Engineer: The target is a CheW-like domain-containing protein from Solirubrobacterales.
Target sequence: MHDSGRPPDWLDAPAAAVLRDLQGAQPIAELAVVAYRAVDLNGLHLAIAELSEPLPPLEDDLDPETPTEYGGGNWVPRTMTGPRLLVLTADILQEDLAETDAAWAQSRPPCPWHPHPARAAVRDGEAWWVCERDDVPLYRIGRGEVPTRPGPPLSWNTPRRSRRAEKRQYGRERHR
Starting binder, a 79-residue minibinder: RRGLAKLDRDTQLYWLKRYLRRYKRLLSEVTPGRRSKLKRVIKALERYIDRVRASEGSDDPEVQEAEREYERAKRRFLR

This is the structural model for those sequences.
């Protein structure tokens, strides 16, 4: 019996779509989405792992008719579908990727104007990557819309808050 | 895994606040039996965020203690 593996079909497609968006212009070799069974819950945990070989599929013995609730931070209930599933999957994998050595300190997918990564959200019944700061839709999740090239240089969009913070710090020192 | 603790403060806060937002959304969706554990995760994470925000670096003992409390709460919730 396998307690972990490649996500079953209902979750594999959204997980693959999200991972593809997160890799974008700078693919990271050997990354894969791993699904784990959670004890006493009708759903799966997701994580990103560096794997040298493909995992066998995790069998889908979860009952979509059994009511479930979220069980944990990386947990995806079997009853989750549609744009909500895609957004939850995107949040989980994006957050998990940020902790890996391979993508550490990187913004994936990039916001074209700010150093923050884009954030997943449902807008008008669809799953989108949106600008974290301005809440503006950027790319539909899983539709191949994330740029395959690096975004524009951040210098044209330098955060004004950073300049204000430096000015306030200088002002305080001047009055002392 | 390198984790979030060694990121610059603003980037670390960004990701910690992302986790906080996701956990808060889950409050209305978890069973009552798990809800108290999730509330403990949220409270520990809020304290950790506060300590990071107030600190001058990741080596601050209060930040390290808050991180350990947050990780402990997460483990209890995921069990």
């Amino acid at each position: 019996m396998h307690d972990s593996g490649r996500p079953p079909d209902w979750l594999d497609a959204p997980a693959a779509a999200v991972l593809r968006d997160l890799q974008g212009a700078q693919p990271i070799a050997e990354l894969a989405v791993v699904a784990y069974r959670a004890v006493d819950l009708n759903g799966l945990h997701l994580a990103i792992a560096e794997l040298s070989e493909p995992l066998p599929p995790l069998e889908d013995d979860l009952d979509p008719e059994t009511p479930t609730e979220y069980g944990g931070g990386n947990w995806v209930p079997r009853t989750m579908t549609g744009p909500r599933l895609l957004v939850l999957t995107a949040d989980i994998l994006q957050e998990d990727l940020a902790e890996t050595d391979a993508a550490w300190a990187q913004s994936r997918p990039p916001c074209p104007w700010h150093p923050h990564p884009a954030r997943a959200a449902v807008r008008d019944g669809e799953a989108w990557w949106v600008c974290e700061r301005d809440d503006v839709p950027l790319y539909r999740i899983g539709r191949g819309e994330v740029p395959t090239r690096p975004g524009p240089p951040l210098s044209w969009n330098t955060p004004r808050r950073s300049r204000r913070a430096e000015k306030r710090q200088y002002g305080r020192e001047r009055h002392r | 895994r390198r984790g979030l603790a060694k990121l610059d403060r603003d980037t670390q806060l960004y990701w910690l606040k992302r986790y906080l937002r996701r956990y808060k959304r889950l409050l209305s969706e978890v069973t009552p039996g798990r809800r108290s554990k999730l509330k403990r995760v949220i409270k520990a994470l809020e304290r950790y965020i506060d300590r990071v925000r107030a600190s001058e670096g990741s080596d601050d003992p209060e930040v390290q203690e808050a991180e350990r409390e947050y990780e402990r709460a997460k483990r209890r919730f995921l069990r």
Structures and outcomes alike are computed, not measured: each effect is scored at the interface of a predicted complex. The first round is K74R, on the binder's third helix. What does it do to the parent sequence, meaning the best design so far?

Analyst: K74R is predicted to be harmful, plainly but not drastically, so the parent sequence stays as it is. Lys74 has no steady contact with the target, and neither does Arg74. Both side chains are positively charged, so little changes locally. Elsewhere, the binder's Arg22 stops packing against the target's Ile92, and Leu78 loses Gly72. The contacts do not show why a change at position 74 would cause that.

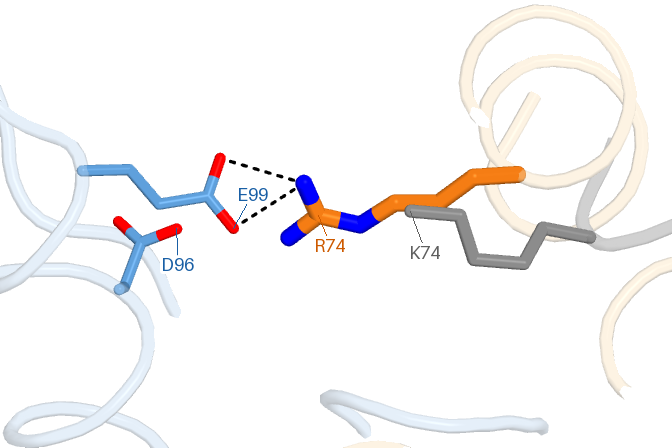
K74R, with the old side chain in gray, the new one in orange and the target's Asp96 and Glu99 in blue. Throughout, dashed lines are the polar contacts of just the one model drawn; only those that persist from model to model count as bonds in the text.

Engineer: The next round is R22E, a charge reversal on the binder's first helix. How does it fare?

Analyst: It is predicted to destabilize the complex strongly, and the parent sequence is kept. Arg22 is a busy residue. Its side chain hydrogen-bonds to the backbone of the target's Gly73 and to Asn74, packs against Ile92 and forms a salt bridge with Glu95. With Glu22 the model settles on no reliable placement, so there are no new contacts to read. A likely reason is that a negative side chain would repel Glu95 where a positive one attracted it.

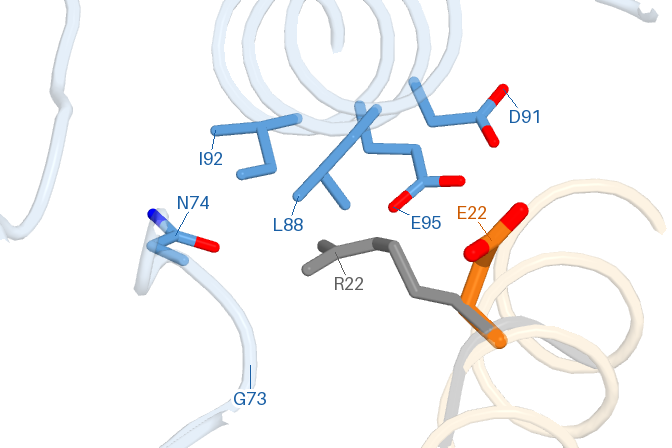
R22E laid onto the parent's pose, with the target's Gly73, Asn74, Leu88, Asp91, Ile92 and Glu95.

Engineer: Same position, different replacement: R22A. That removes the charge without reversing it.

Analyst: The predicted effect is again strongly negative, and the parent sequence stands. Alanine is small and uncharged, so it can offer neither the salt bridge to Glu95 nor the side-chain hydrogen bonds to Gly73 and Asn74. The binder again has no trustworthy placement. Taken with R22E, this suggests that losing the arginine is damaging in itself, even when no repulsion is added.

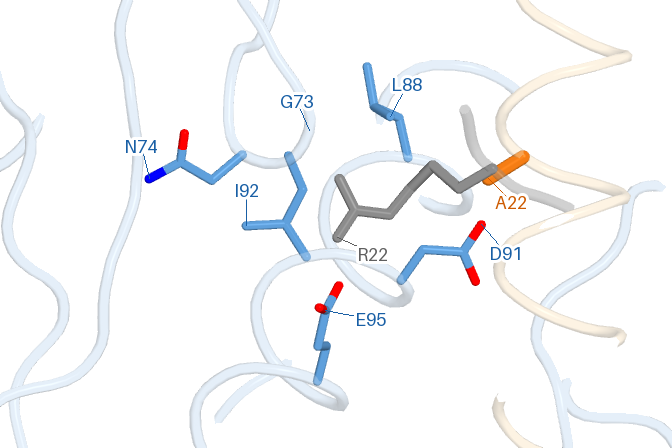
R22A, with the target's Gly73, Asn74, Leu88, Asp91, Ile92 and Glu95.

Engineer: One turn further along that helix, Leu26 packs against the target's Tyr70. What happens with L26W?

Analyst: L26W is predicted to be very harmful, so the parent sequence is unchanged. Trp26 still packs against Tyr70 and also reaches Gly72, so its own contacts look richer. Its neighbors pay: Tyr19 loses a hydrogen bond to the backbone of Glu95, while Arg22 loses Asn74 and Ile92. The larger side chain probably crowds this stretch and disturbs the polar contacts around it.

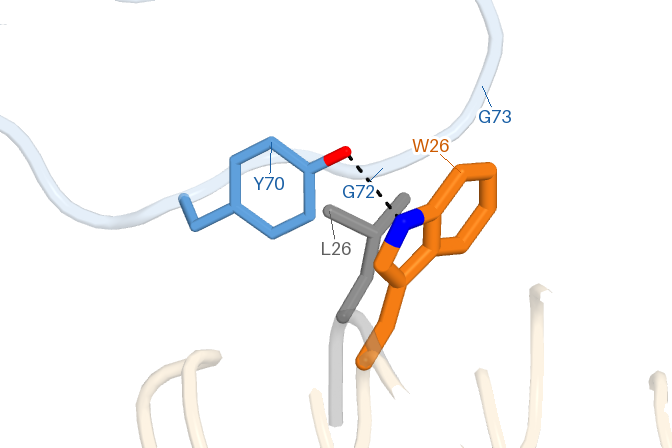
L26W, with the target's Tyr70, Gly72 and Gly73.

Engineer: Now three substitutions together: L4K and K6F in the binder's N-terminal loop, and F77T near its C-terminus.

Analyst: Together they are predicted to destabilize the complex strongly, and the parent sequence remains. Leu4 packed against Glu99, Lys6 against Trp104, and Phe77 against Gly71 and Gly72. Lys4 and Thr77 make no steady contact, and Phe6 only grazes Trp104. The binder also shifts, costing Arg1 its salt bridge with Asp96 and Arg2 its backbone pairing with Glu99, and bringing the binder's Glu71 near Glu99, a like charge. Losing the N-terminal anchor is a plausible cause, but the three changes cannot be separated.

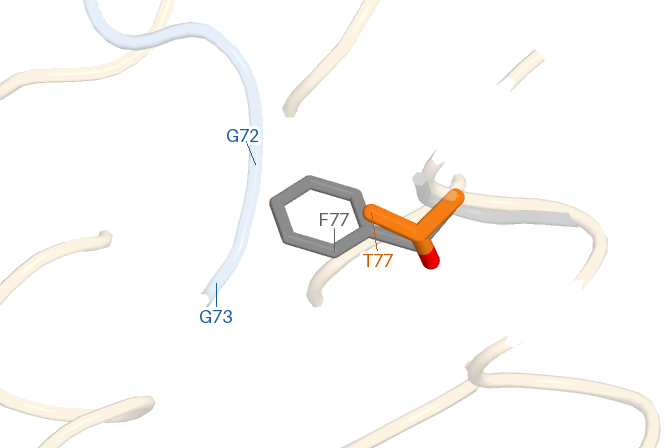
F77T, with the old binder laid onto the new pose and the target's Gly72 and Gly73.

Engineer: Next to that phenylalanine, Leu78 packs against the target's Gly72. What does L78P do?

Analyst: L78P is predicted to stabilize the complex, a plain improvement, and it becomes part of the parent sequence. Pro78 itself has only a marginal contact with Gly72. The binder settles differently, though: Arg22 now packs against Leu88, Val30 against Trp75, and Arg34 forms a salt bridge with Asp40. In exchange, Tyr14 loses His116, Leu26 loses Tyr70 and Thr31 loses Glu69. The new charge pairing may account for part of the gain, but the contacts do not show how the proline brings about the shift.

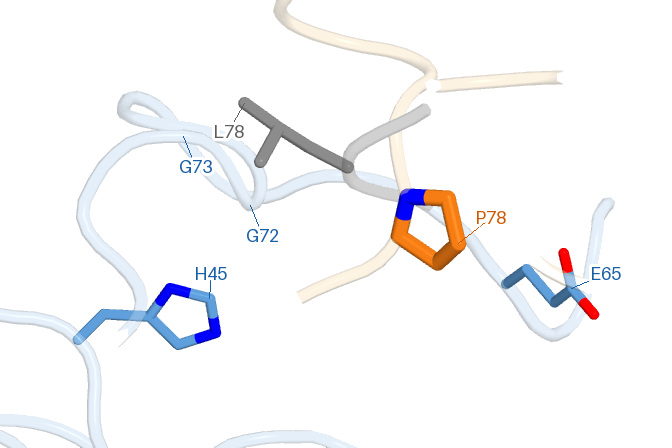
L78P, with the target's His45, Glu65, Gly72 and Gly73.

Engineer: With Pro78 in place, consider E29R, near the end of the first helix.

Analyst: The predicted effect is strongly negative, and the Pro78 parent sequence is kept. Glu29 packs against the target's Met80 and forms a salt bridge with Arg84. No dependable placement emerges for Arg29. This is one of the places where the target is positively charged, so an arginine here would probably repel Arg84.

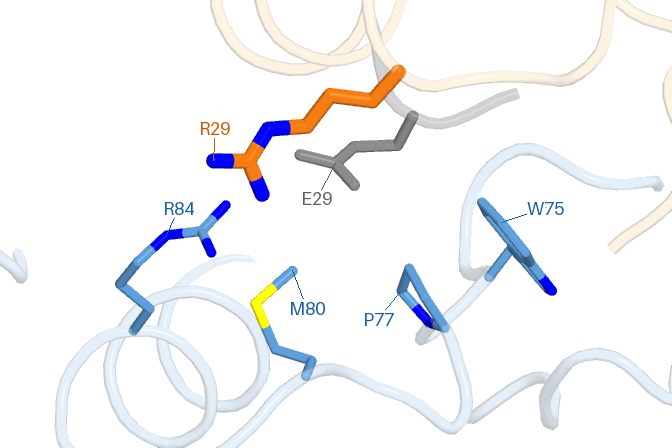
E29R laid onto the parent's pose, with the target's Trp75, Pro77, Met80 and Arg84.

Engineer: Another triple, all on the first helix: W15N, R18H and Y19H.

Analyst: The set is predicted to be very harmful, so nothing is carried forward. Trp15 packs against Gln94, Glu95, Ala98 and Pro117. Arg18 forms salt bridges with Asp91 and Glu95 and hydrogen-bonds to Gln94. Tyr19 packs on Glu95 and hydrogen-bonds to its backbone and to Glu99. The variant has no reliable pose. Losing a large aromatic surface and a firm positive charge together is a likely cause, though no single substitution can be blamed.

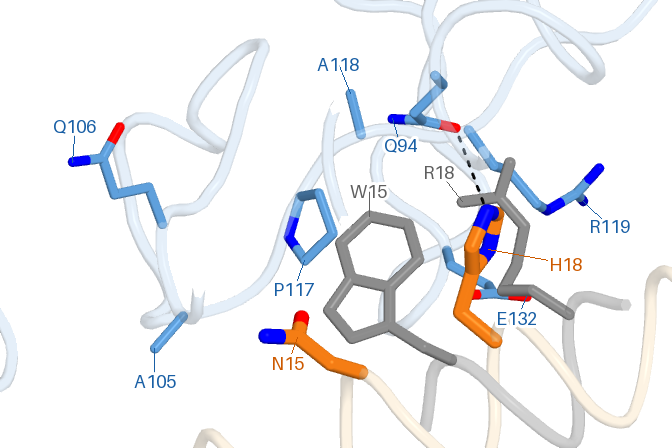
R18H and W15N, with the target's Gln94, Ala105, Gln106, Pro117, Ala118, Arg119 and Glu132.

Engineer: What about R18V and R22N on the first helix, combined with K37A on the second?

Analyst: This combination is also predicted to destabilize the complex strongly; the parent sequence holds. Arg18 and Arg22 both form salt bridges with Glu95, and Arg18 pairs with Asp91 too. Valine and asparagine carry no charge, so those pairings cannot form, which probably matters most. Lys37 merely grazes Glu65, so it had less to lose. The model again finds no convincing placement, and the shares of the three changes stay unknown.

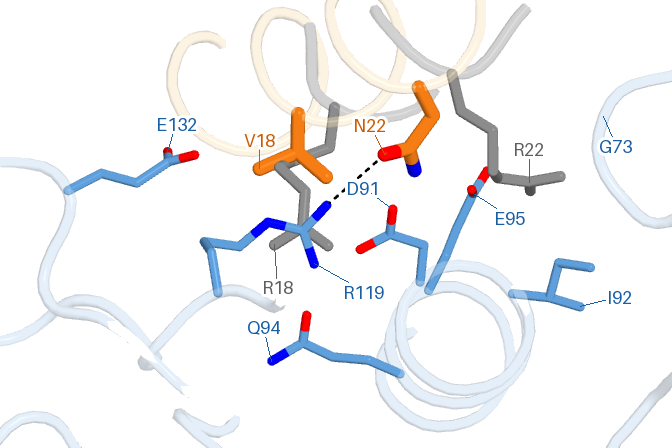
R22N and R18V, with the target's Gly73, Asp91, Ile92, Gln94, Glu95, Arg119 and Glu132.

Engineer: The next round joins Y19R and L26A on the first helix with R79K at the C-terminus.

Analyst: The trio is predicted to be harmful, to a plain rather than a drastic degree, and the parent sequence stays. Arg19 does form salt bridges with Glu95 and Glu99, and Arg22 gains one with Asp91. Against that, Arg18 loses Glu95 and Arg21 loses Glu132. Ala26 gives up Leu26's slight touch on Gly73 and Trp75, while Lys79 loses the backbone pairing with Val39 and the packing on His45 and Thr68. One reading is that Arg19 competes with Arg18 for Glu95, so the added charge brings little net benefit.

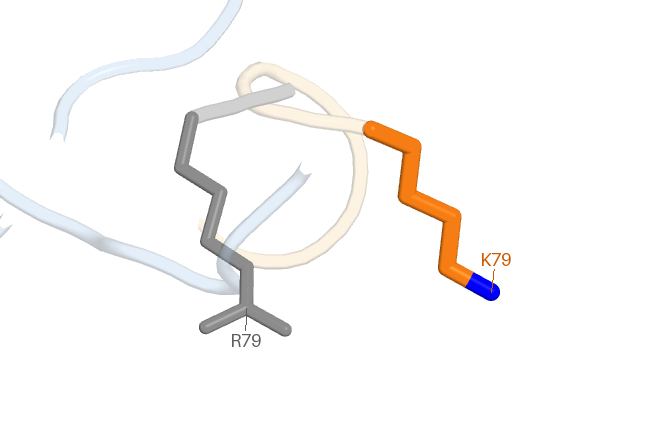
R79K, with the old binder laid onto the new pose and no target residue close enough to be drawn.

Engineer: And D10V, R18Q and Y23R, all on the first helix?

Analyst: They are predicted to be strongly destabilizing as a set, leaving the parent sequence in place. Asp10 packs against the target's Trp156, Tyr23 against Gly73, and Arg18 holds Asp91, Gln94 and Glu95. No confident arrangement is found for the variant. Glutamine is polar but uncharged, so it cannot replace Arg18's salt bridges. That is a probable contributor, though the other two changes may also matter.

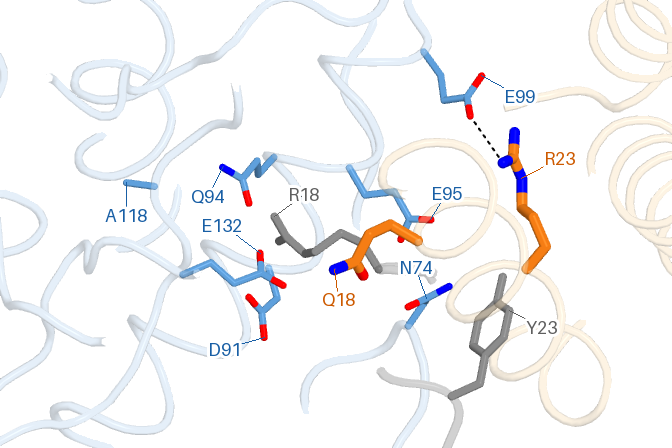
R18Q and Y23R, with the target's Asn74, Asp91, Gln94, Glu95, Glu99, Ala118 and Glu132.

Engineer: Then R1K in the N-terminal loop, with Y14E and Y19H on the first helix.

Analyst: The predicted effect is negative, plainly so, and the parent sequence is retained. Lys1 keeps the salt bridge with Asp96 and packs on Glu99 and Thr100, but loses the hydrogen bond to Ile48's backbone. Tyr14 had packed on Pro117, Glu132 and Trp156 and hydrogen-bonded to Glu132; Glu14 now sits near Glu132 with the same charge. His19 still packs on Glu95 but drops both hydrogen bonds. Repulsion at position 14 is a reasonable suspect, not an isolated cause.

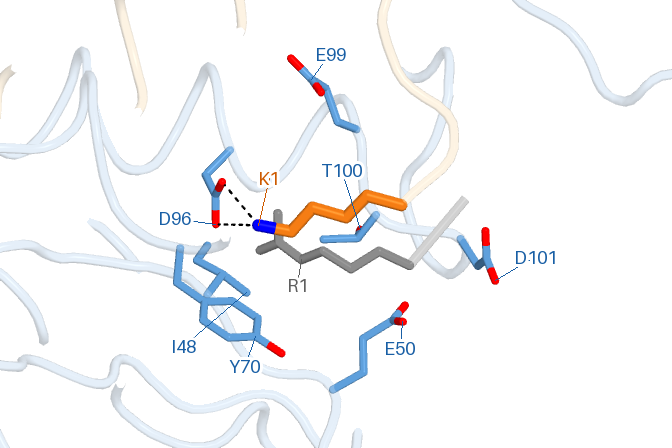
R1K, with the target's Ile48, Glu50, Tyr70, Asp96, Glu99, Thr100 and Asp101.

Engineer: Next come D10E, R22I and R25N, again on the first helix.

Analyst: Together they are predicted to be very harmful, and the parent sequence is unchanged. Ile22 packs only on Asp91, in place of Arg22's salt bridge with Glu95, its hydrogen bonds to Gly73 and Asn74, and its packing on Leu88 and Ile92. Asn25 loses Arg25's salt bridge with Asp91, and Glu10 loses Trp156. Removing two positive charges from beside an acidic surface is the likeliest problem, although the substitutions were not tested apart.

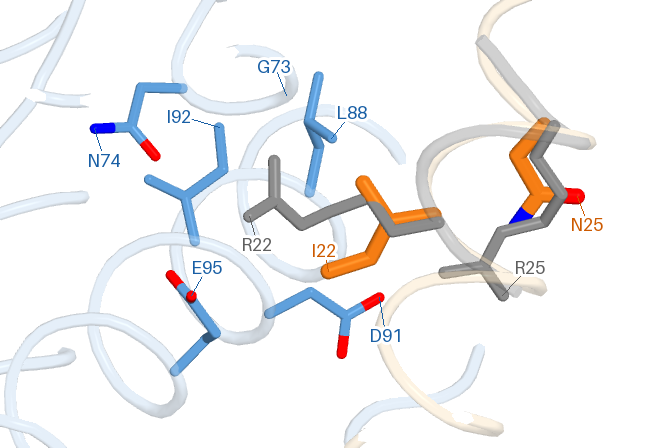
R22I and R25N, with the target's Gly73, Asn74, Leu88, Asp91, Ile92 and Glu95.

Engineer: How do L4K, D10N and R18N do together?

Analyst: They are predicted to destabilize the complex strongly, so the parent sequence remains. Leu4 packs on Glu99, Asp10 on Trp156, and Arg18 pairs with Asp91 and Glu95. The variant has no reliable placement to compare. Asn18 is shorter than arginine and uncharged, which would remove both salt bridges, but the other two changes could share the blame.

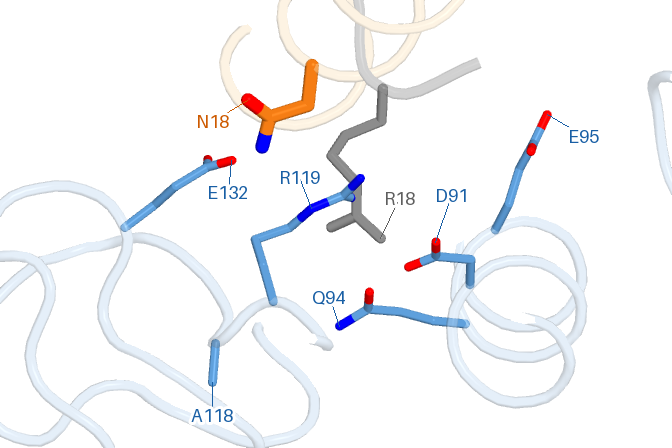
R18N, with the target's Asp91, Gln94, Glu95, Ala118, Arg119 and Glu132.

Engineer: A single substitution now, L7I, in the loop before the first helix.

Analyst: L7I is predicted to be very harmful, and the parent sequence is kept. Ile7 still packs on Trp104 and Ala105, just as Leu7 does. But the whole binder shifts: Trp15 moves onto Ala105, while Arg1 loses Ile48 and Asp96 and Arg2 loses its backbone pairing with Glu99. Isoleucine is just as greasy but differently shaped, so the fit here may be sensitive to shape; the contacts do not settle it.

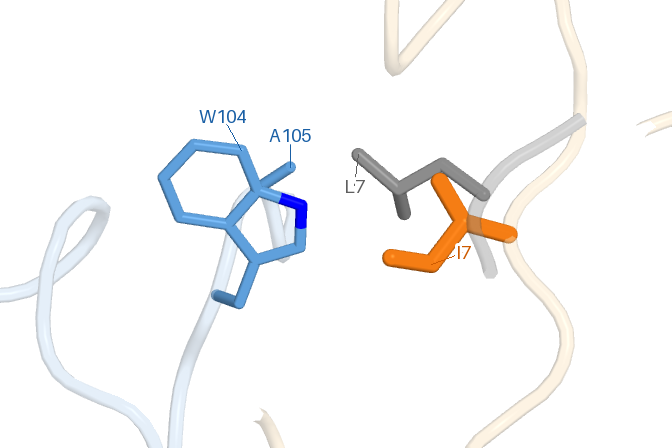
L7I, with the old binder laid onto the new pose and the target's Trp104 and Ala105.

Engineer: Position 7 again, in company: L7M, R18K on the first helix, and T31P in the loop after it.

Analyst: This set is predicted to be helpful, a plain improvement, and all three substitutions join the parent sequence. Met7 keeps Trp104 and Ala105. Lys18 keeps everything Arg18 had: Asp91, Gln94 and Glu95. Pro31 packs on Leu41, where Thr31 had no steady contact. Elsewhere, Tyr14 regains His116, Leu26 reaches Pro77, and Arg34 hydrogen-bonds to Asp40's backbone. The costs are Arg2's salt bridge with Asp101, Tyr19's hydrogen bond to Glu95's backbone and Arg79's packing on Thr68. Added nonpolar contact may help, but the credit cannot be divided.

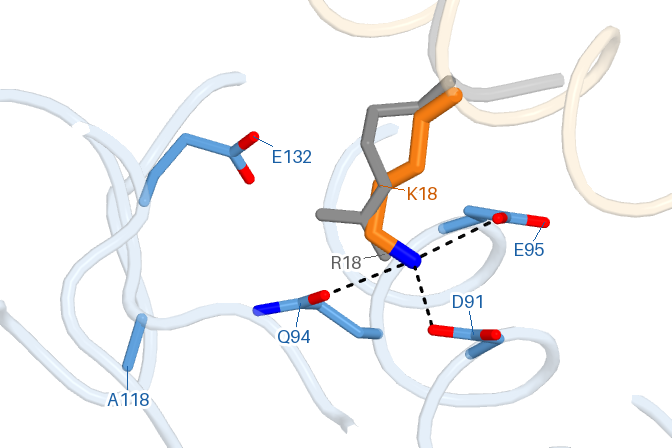
R18K, with the target's Asp91, Gln94, Glu95, Ala118 and Glu132.

Engineer: Which design is the overall best, then?

Analyst: It is this latest parent sequence, carrying L7M, R18K, T31P and L78P. It is predicted to form a far more stable complex than the starting binder.
Final binder: RRGLAKMDRDTQLYWLKKYLRRYKRLLSEVPPGRRSKLKRVIKALERYIDRVRASEGSDDPEVQEAEREYERAKRRFPR

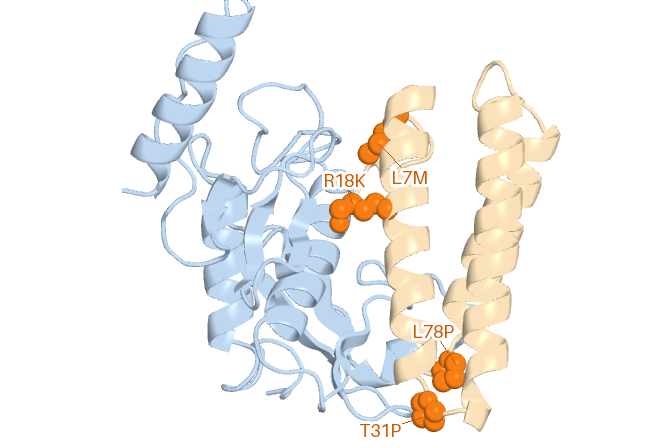
The whole final complex, target in pale blue and binder in pale orange, with the side chains that differ from the start as orange spheres.

Engineer: So what does this target want from a binder?

Analyst: The predictions favor positive charge along the first helix, facing the target's Asp91, Glu95 and Glu132. Position 22 is the clearest case: arginine works there, while glutamate and alanine each fail alone, and asparagine and isoleucine fail in company. Position 18 seems to want a long, positive side chain. Lysine keeps arginine's contacts, whereas histidine, valine, glutamine and asparagine all appear in losing sets. Arg25 and, in the N-terminal loop, Arg1 fit the same pattern, with less direct evidence.

The charge rule reverses at position 29, where glutamate suits the target's Arg84 and arginine is strongly disfavored.

Nonpolar positions need the right size and shape. Position 7 sits on Trp104 and Ala105; leucine and methionine appear in good designs, but isoleucine does not. At 26, leucine is favored over tryptophan, and alanine appears only in a losing set. Trp15, Tyr14 and Tyr19 are best left aromatic, though their replacements were only tried in groups. Near Leu41, Pro31 and Pro78 both belong to the best design, and only Pro78 has been shown to help by itself.

What to avoid, then, is negative charge beside the acidic helix, positive charge beside Arg84, and oversized side chains at 26. Even a substitution far from any contact, such as K74R, can be predicted to cost something.